Editing a minibinder against a phosphopantetheine-binding protein

A serine near the start of a helix, of the kind that carries the phosphopantetheine arm in carrier proteins, marks this site. The target is a phosphopantetheine-binding protein from Paenibacillaceae, possibly one domain of it, and the binder is a 90-residue minibinder.

Target sequence: MTIHDKISEIVAMVFRIDPENVKKMSGDELLSTIGMDSINCMEIVVNIEEEFSVTFNDEELLLDNLNTLNKLAQIVEQKTSEHTMS

Starting binder: PSEFERKFERAEEAAERDDFEPFEDLLAWLKKRLDKKGKYERERAQLEFIPEVIRALAERYKERTRRQRLRIYRRLIELIKRIYERVFEQ

Predicted starting complex, target first:
Amino acid sequence: MTIHDKISEIVAMVFRIDPENVKKMSGDELLSTIGMDSINCMEIVVNIEEEFSVTFNDEELLLDNLNTLNKLAQIVEQKTSEHTMS
Amino acid sequence: PSEFERKFERAEEAAERDDFEPFEDLLAWLKKRLDKKGKYERERAQLEFIPEVIRALAERYKERTRRQRLRIYRRLIELIKRIYERVFEQ
């Protein structure tokens, strides 16, 4: 299961929508279009931190840095892909 | 102990009880001190963002379990501590 797939499932869980609908979204589409606000943004962050055992940097905790699937995935990939990808 | 340390300890203790008042006091105090500095725009933006999360936790209380609320609350408390350390301790 890819990092993108896991992030899409977390986003879908937080927004209470079908994961397939999130996976169909363009990775650059603003998550505000499906209802992102400050609280569900932080909920996504804490769930990602728990799922991937990572910690977002303080600088990353701004809505503008977290408001698309691609941005979330890139942050996680940087923190988890220090290991070899196969 | 510094004034920050006393306020932080109160906010930390309150997180265990879903009590927002000490947290709001800490945020207002820290924002006032950051406003005196001529930089740290990211940290100031974060101090505008955090109260929105706290208000939503209170207003939408039943949408999340206590454990889910505490995870978010504790994460925000940690962020506040690191903002203070970055700005005022070096």

That serine, target Ser38, lies beside nonpolar Ile39 and Met42, with acidic residues around them. The binder meets this surface with helices 3 and 4. Each trial edits the working design, the best binder so far. All structures and outcomes here are computed predictions rather than measurements.

1. Does changing Phe49 to His and Val53 to Leu tighten the binder's hold? Seemingly not; its predicted grip loosens greatly. Both original helix 3 residues touch target Ser38 and Met42, and the variant cannot be placed reliably. A more polar ring or a bulkier neighbour may disrupt that fit. Both edits are dropped.

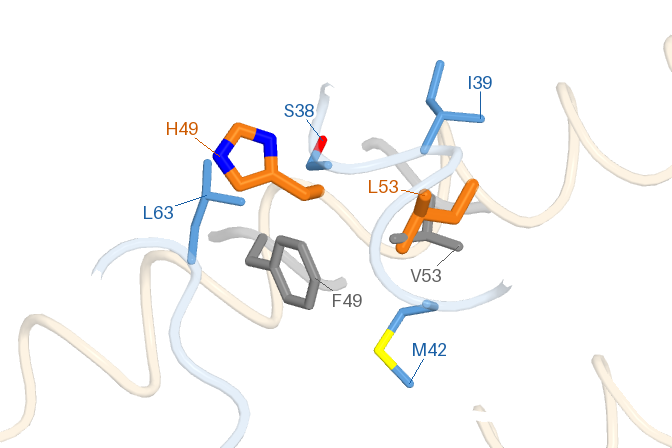
Phe49 to His and Val53 to Leu by target Ser38, Ile39, Met42 and Leu63, with old side chains gray, new ones orange and target residues blue. Each close-up shows one of several predicted models, with close polar atoms joined by dashes; some don't hold up in repeat predictions, and the text doesn't count them.

2. What do Leu57 to Thr and Arg82 to Asn do to the complex? They are predicted to weaken it, and are dropped. On helix 3, Thr57 loses leucine's contact with target Ile39. On helix 4, Asn82 trades a salt bridge to target Asp58 for a hydrogen bond. Binder Arg60 also loses its bridge to target Asp37. Any of these losses could contribute.

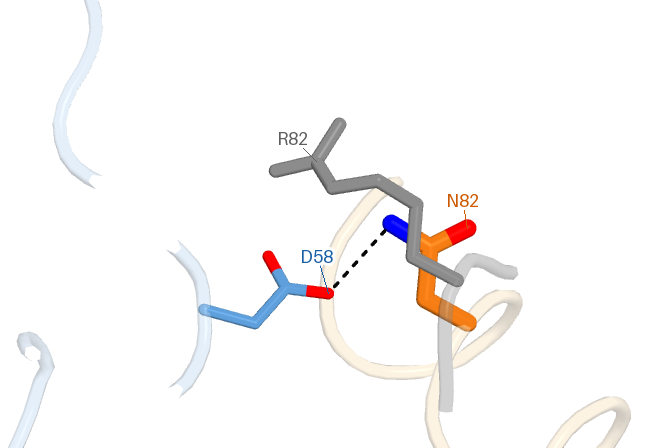
Arg82 to Asn beside target Asp58.

3. Do Gln68 to Met and Arg71 to Lys give better affinity? Yes, predicted affinity is better. On helix 4, glutamine only grazes target Glu43, whereas methionine rests against Glu43 and Val46. Lysine keeps the salt bridge to target Glu50 and adds close contact with it. Snugger packing may help, though neither edit is isolated. Both enter the working design.

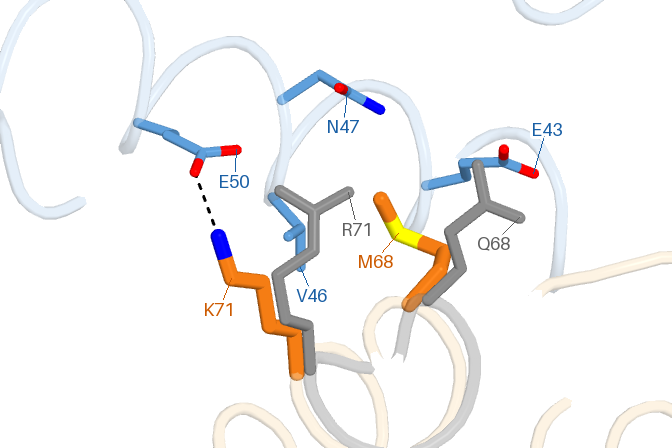
Gln68 to Met and Arg71 to Lys near target Glu43, Val46, Asn47 and Glu50.

4. Is the variant with Glu63 to Phe and Arg64 to His an improvement or a regression? A regression in predicted binding, so it is discarded. Phe63, ending helix 3, loses a backbone hydrogen bond to target Arg16. In the following loop, His64 gives up contact with target Ile39 and replaces the salt bridge to target Glu43 with a hydrogen bond. Mostly neutral histidine probably suits that acid less well.

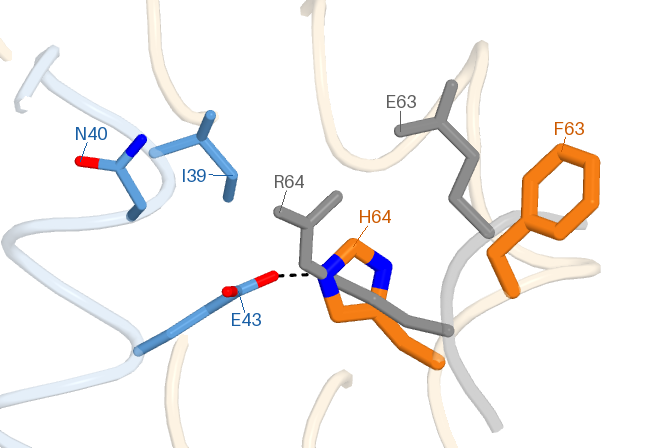
Glu63 to Phe and Arg64 to His near target Ile39, Asn40 and Glu43.

5. What happens to binding with Phe49 to Ala and Ile72 to His? Predicted binding falls sharply, and no trustworthy placement emerges. Alanine removes the ring lying against target Ser38 and Met42, while histidine puts a polar ring where helix 4 leans on target Glu43. Either could upset the fit, and neither is kept.

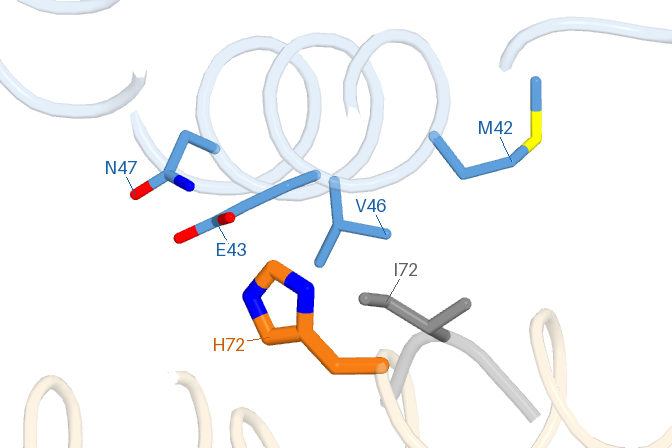
Ile72 to His near target Met42, Glu43, Val46 and Asn47.

6. Does Gln46 to Ile tend to improve or spoil binding? It is predicted to do neither. This helix 3 glutamine hydrogen-bonds to the backbone of target Asp58 and Leu61. Isoleucine cannot, but it touches target Asp58 and Leu62, which may compensate. Gln46 stays.

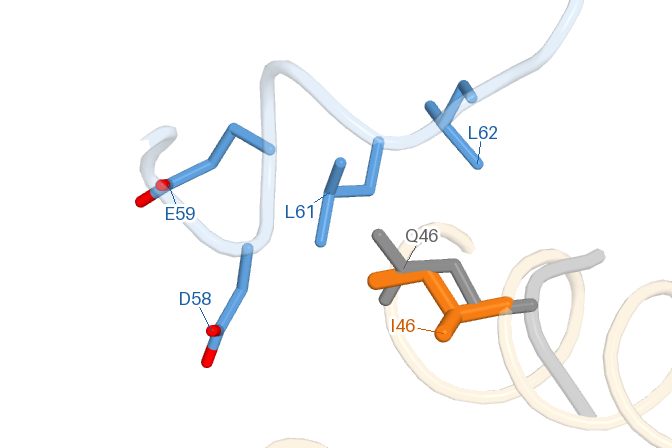
Gln46 to Ile near target Asp58, Glu59, Leu61 and Leu62.

7. With Met68 to Leu and Lys71 to Leu, does the binder hold on more tightly? Seemingly not; its predicted grip stays similar. Leu68 keeps contact with target Glu43 and Leu71 with target Val46. The salt bridges from binder position 71 to target Glu50 and from binder Arg60 to target Asp37 both disappear, suggesting neither is essential. The working design is unchanged.

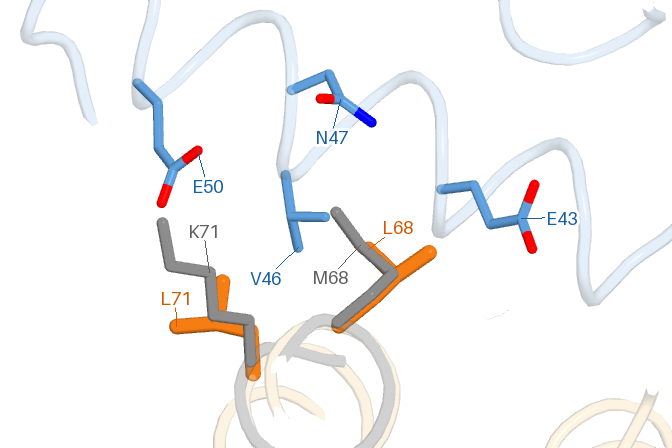
Met68 to Leu and Lys71 to Leu near target Glu43, Val46, Asn47 and Glu50.

8. What do Leu57 to His and Met68 to Arg do to the strength of the complex? They weaken it greatly in the prediction, leaving no dependable arrangement to inspect. Polar side chains replace nonpolar ones that touch target Ile39 (from Leu57) and target Glu43 and Val46 (from Met68). The pair is dropped, with the cause unresolved.

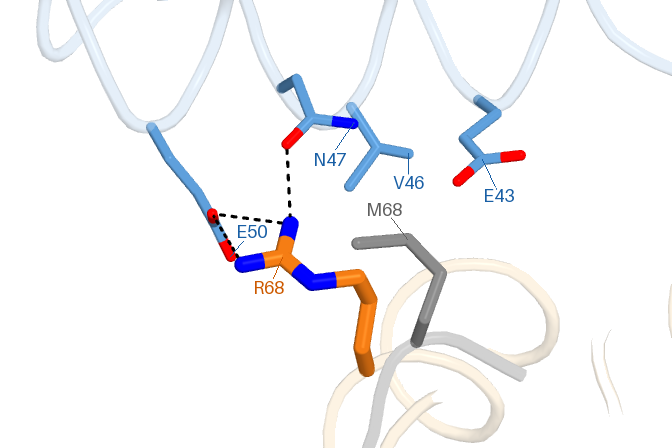
Met68 to Arg near target Glu43, Val46, Asn47 and Glu50.

9. Does Ala56 to Leu give better affinity than the working design has? No, predicted affinity is about equal. Both side chains reach target Ile39 from helix 3, so there seems to be room for bulk but little reward. Ala56 stays.

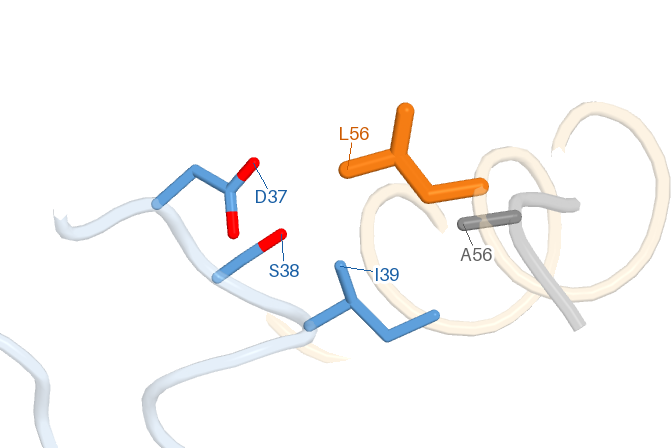
Ala56 to Leu near target Asp37, Ser38 and Ile39.

10. Is Met68 to Glu an improvement or a regression? Neither; its predicted binding is on par. Glutamate loses methionine's contacts with target Glu43 and Val46 and puts like charge near that acid. The contacts do not explain this tolerance, which cautions against crediting methionine alone for trial 3. Met68 stays.

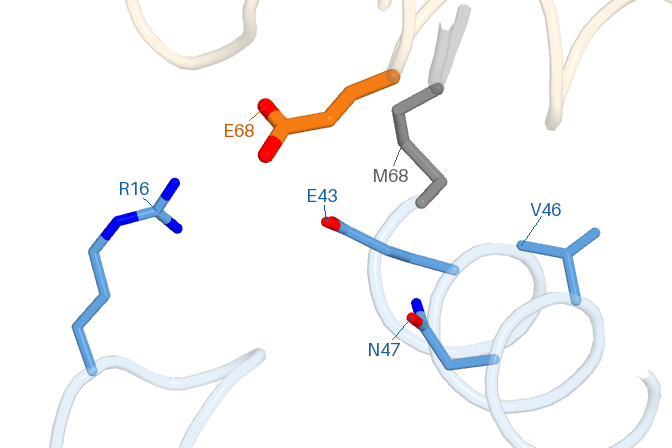
Met68 to Glu near target Arg16, Glu43, Val46 and Asn47.

11. What happens to binding when Ile77 changes to Leu? Predicted binding increases. Neither side chain at this helix 4 position steadily touches the target, so contacts offer no explanation. Leucine generally favors helices more than isoleucine does and may steady this one. Leu77 joins the working design.

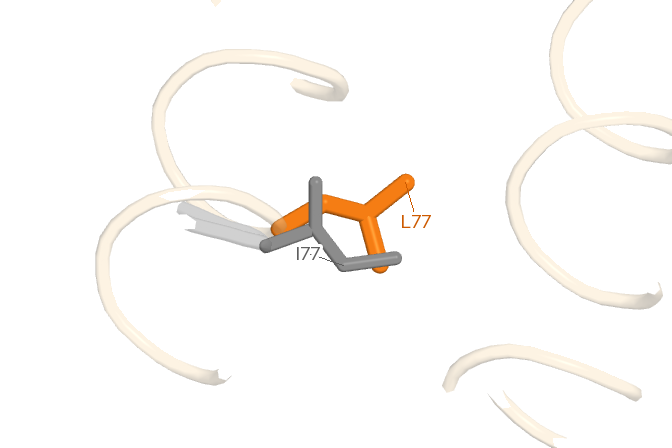
Ile77 to Leu, with no target residue close enough to draw.

12. Does Leu79 to Thr tend to improve or spoil binding? It is predicted to spoil it. Leucine reaches from helix 4 to target Asp58 and Leu61, while threonine touches only Leu61. The shorter, more polar side chain probably covers this patch less well. Leu79 stays.

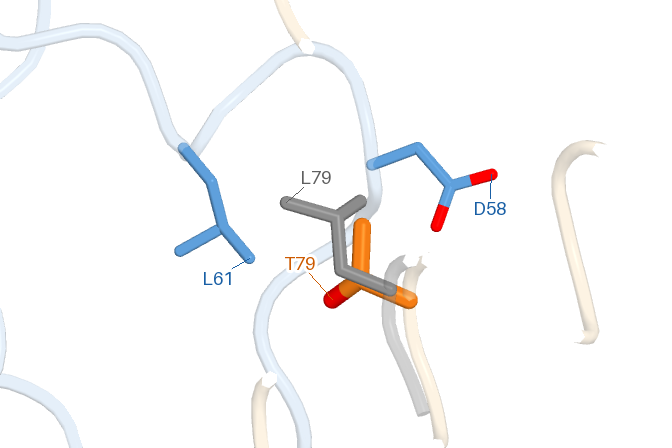
Leu79 to Thr beside target Asp58 and Leu61.

13. Do Arg64 to Leu and Lys71 to Arg tighten the hold? Seemingly not; the predicted grip loosens. Leu64 still touches target Ile39 and Glu43 but cannot form the salt bridge. Arg71 keeps the bridge to target Glu50 and adds a hydrogen bond to the target's Val46 backbone. As in trial 4, lost charge at position 64 is a plausible cause, though not isolated. Both edits are dropped.

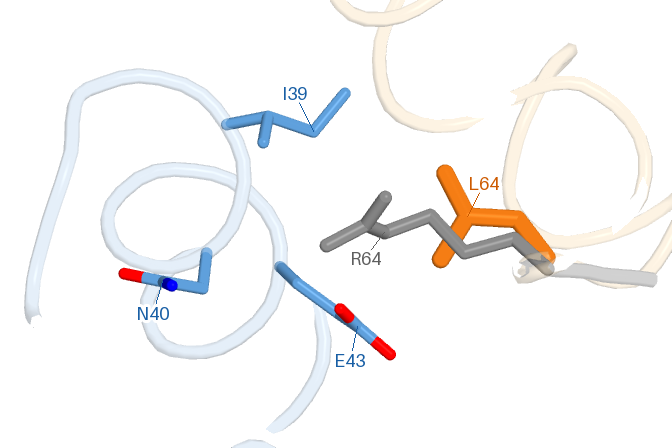
Arg64 to Leu near target Ile39, Asn40 and Glu43.

14. What do Arg42 to Gly and Lys81 to Arg do to the complex? They are predicted to strengthen it. Glycine gives up helix 3 contacts with target Glu59 and Leu62, and binder Ala45 now meets that leucine. Position 81, on helix 4, has no steady target contact either way. Removing bulk may let helix 3 settle differently, but neither edit can be credited alone. Both are carried forward.

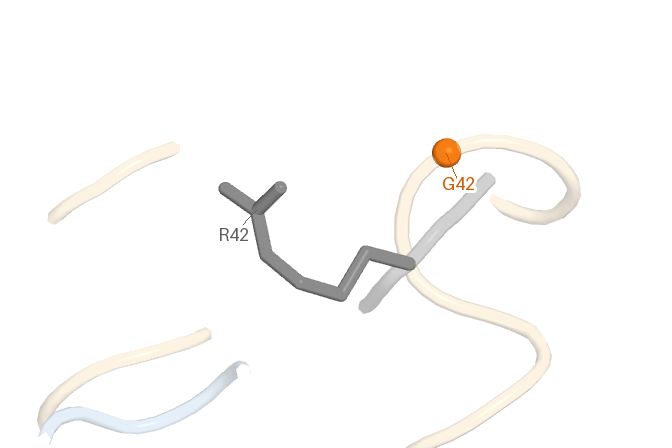
Arg42 to Gly, with the old binder laid onto the new pose and no target residue close enough to draw.

15. Do Pro22 to Ala and Leu79 to Thr give better affinity? No, predicted affinity is poorer. Position 22, on helix 2, has no lasting target contact before or after. Thr79 keeps target Asp58 but loses target Leu61, and is the likelier cause given trial 12. Neither edit is kept.

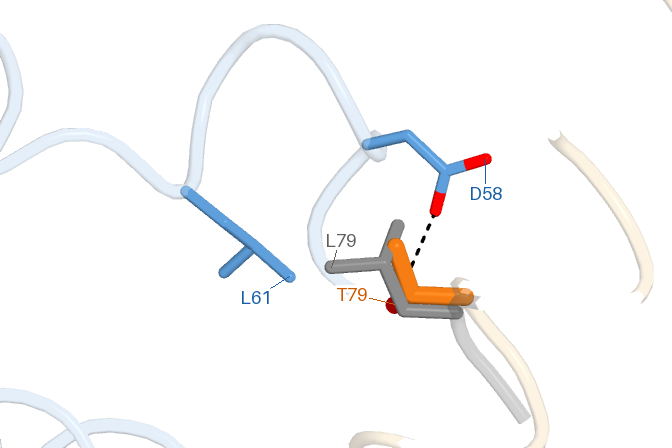
Leu79 to Thr next to target Asp58 and Leu61.

16. Is Leu57 to Gly an improvement or a regression? A large regression in predicted binding. Glycine hardly reaches target Ile39, and binder Arg64 loses it too. Binder Tyr61 gains contacts with target Ile39 and Glu43, apparently without compensating. Lost nonpolar cover would also fit trials 2 and 8, and glycine may loosen the helix besides. Leu57 stays.

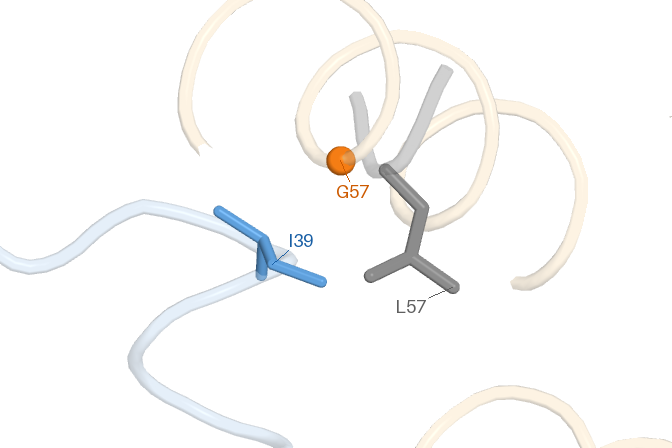
Leu57 to Gly beside target Ile39.

17. What happens to binding with Leu79 to Thr alone in the present working design? Predicted binding decreases. Threonine again touches target Asp58 but not Leu61. In each of its trials it reaches only part of the patch leucine spans, suggesting that side-chain length matters. Leu79 stays.

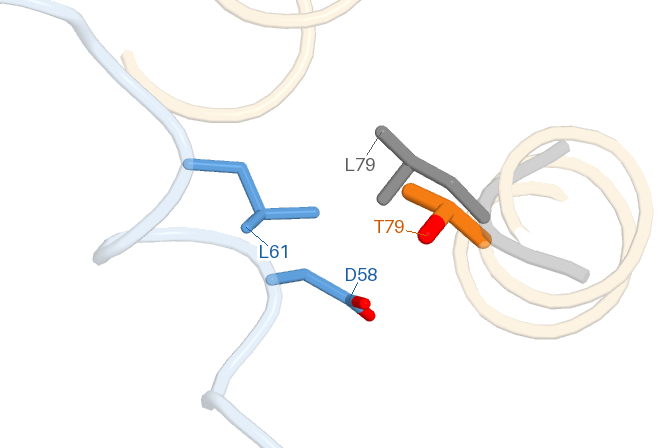
Leu79 to Thr with target Asp58 and Leu61.

The best design overall comes from trial 14 and is predicted to bind far better than the start, with a confidently modelled interface. It carries Arg42 to Gly, Gln68 to Met, Arg71 to Lys, Ile77 to Leu and Lys81 to Arg.

Final binder: PSEFERKFERAEEAAERDDFEPFEDLLAWLKKRLDKKGKYEGERAQLEFIPEVIRALAERYKERTRRMRLKIYRRLLELIRRIYERVFEQ

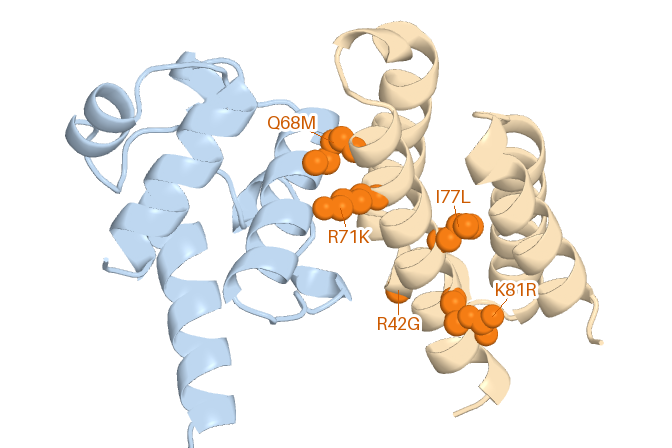
The whole final complex, with the target pale blue, the binder pale orange and side chains that differ from the start as orange spheres.

The predictions favor a nonpolar centre on the binder: Leu57 against target Ile39, Leu79 across target Asp58 and Leu61, and Phe49, Val53 and Leu76 around target Met42. The two leucines at 57 and 79 have the clearest support, since each is edited alone. Around this centre, the predictions favor positive side chains facing the target's acids, notably binder Arg64 at target Glu43. Binder Arg75 bridges to target Glu49, and binder Arg82 and Arg86 to target Asp58, although none of these bridges is tested alone.

Binder positions 46, 56, 68 and 71 accept some variety. Leu77 is favored despite lying off the interface, as is Gly42 together with Arg81. The predictions argue against small or polar residues at 57 and 79 and, less certainly because those edits come in pairs, against replacing Phe49 or removing the charge at 64.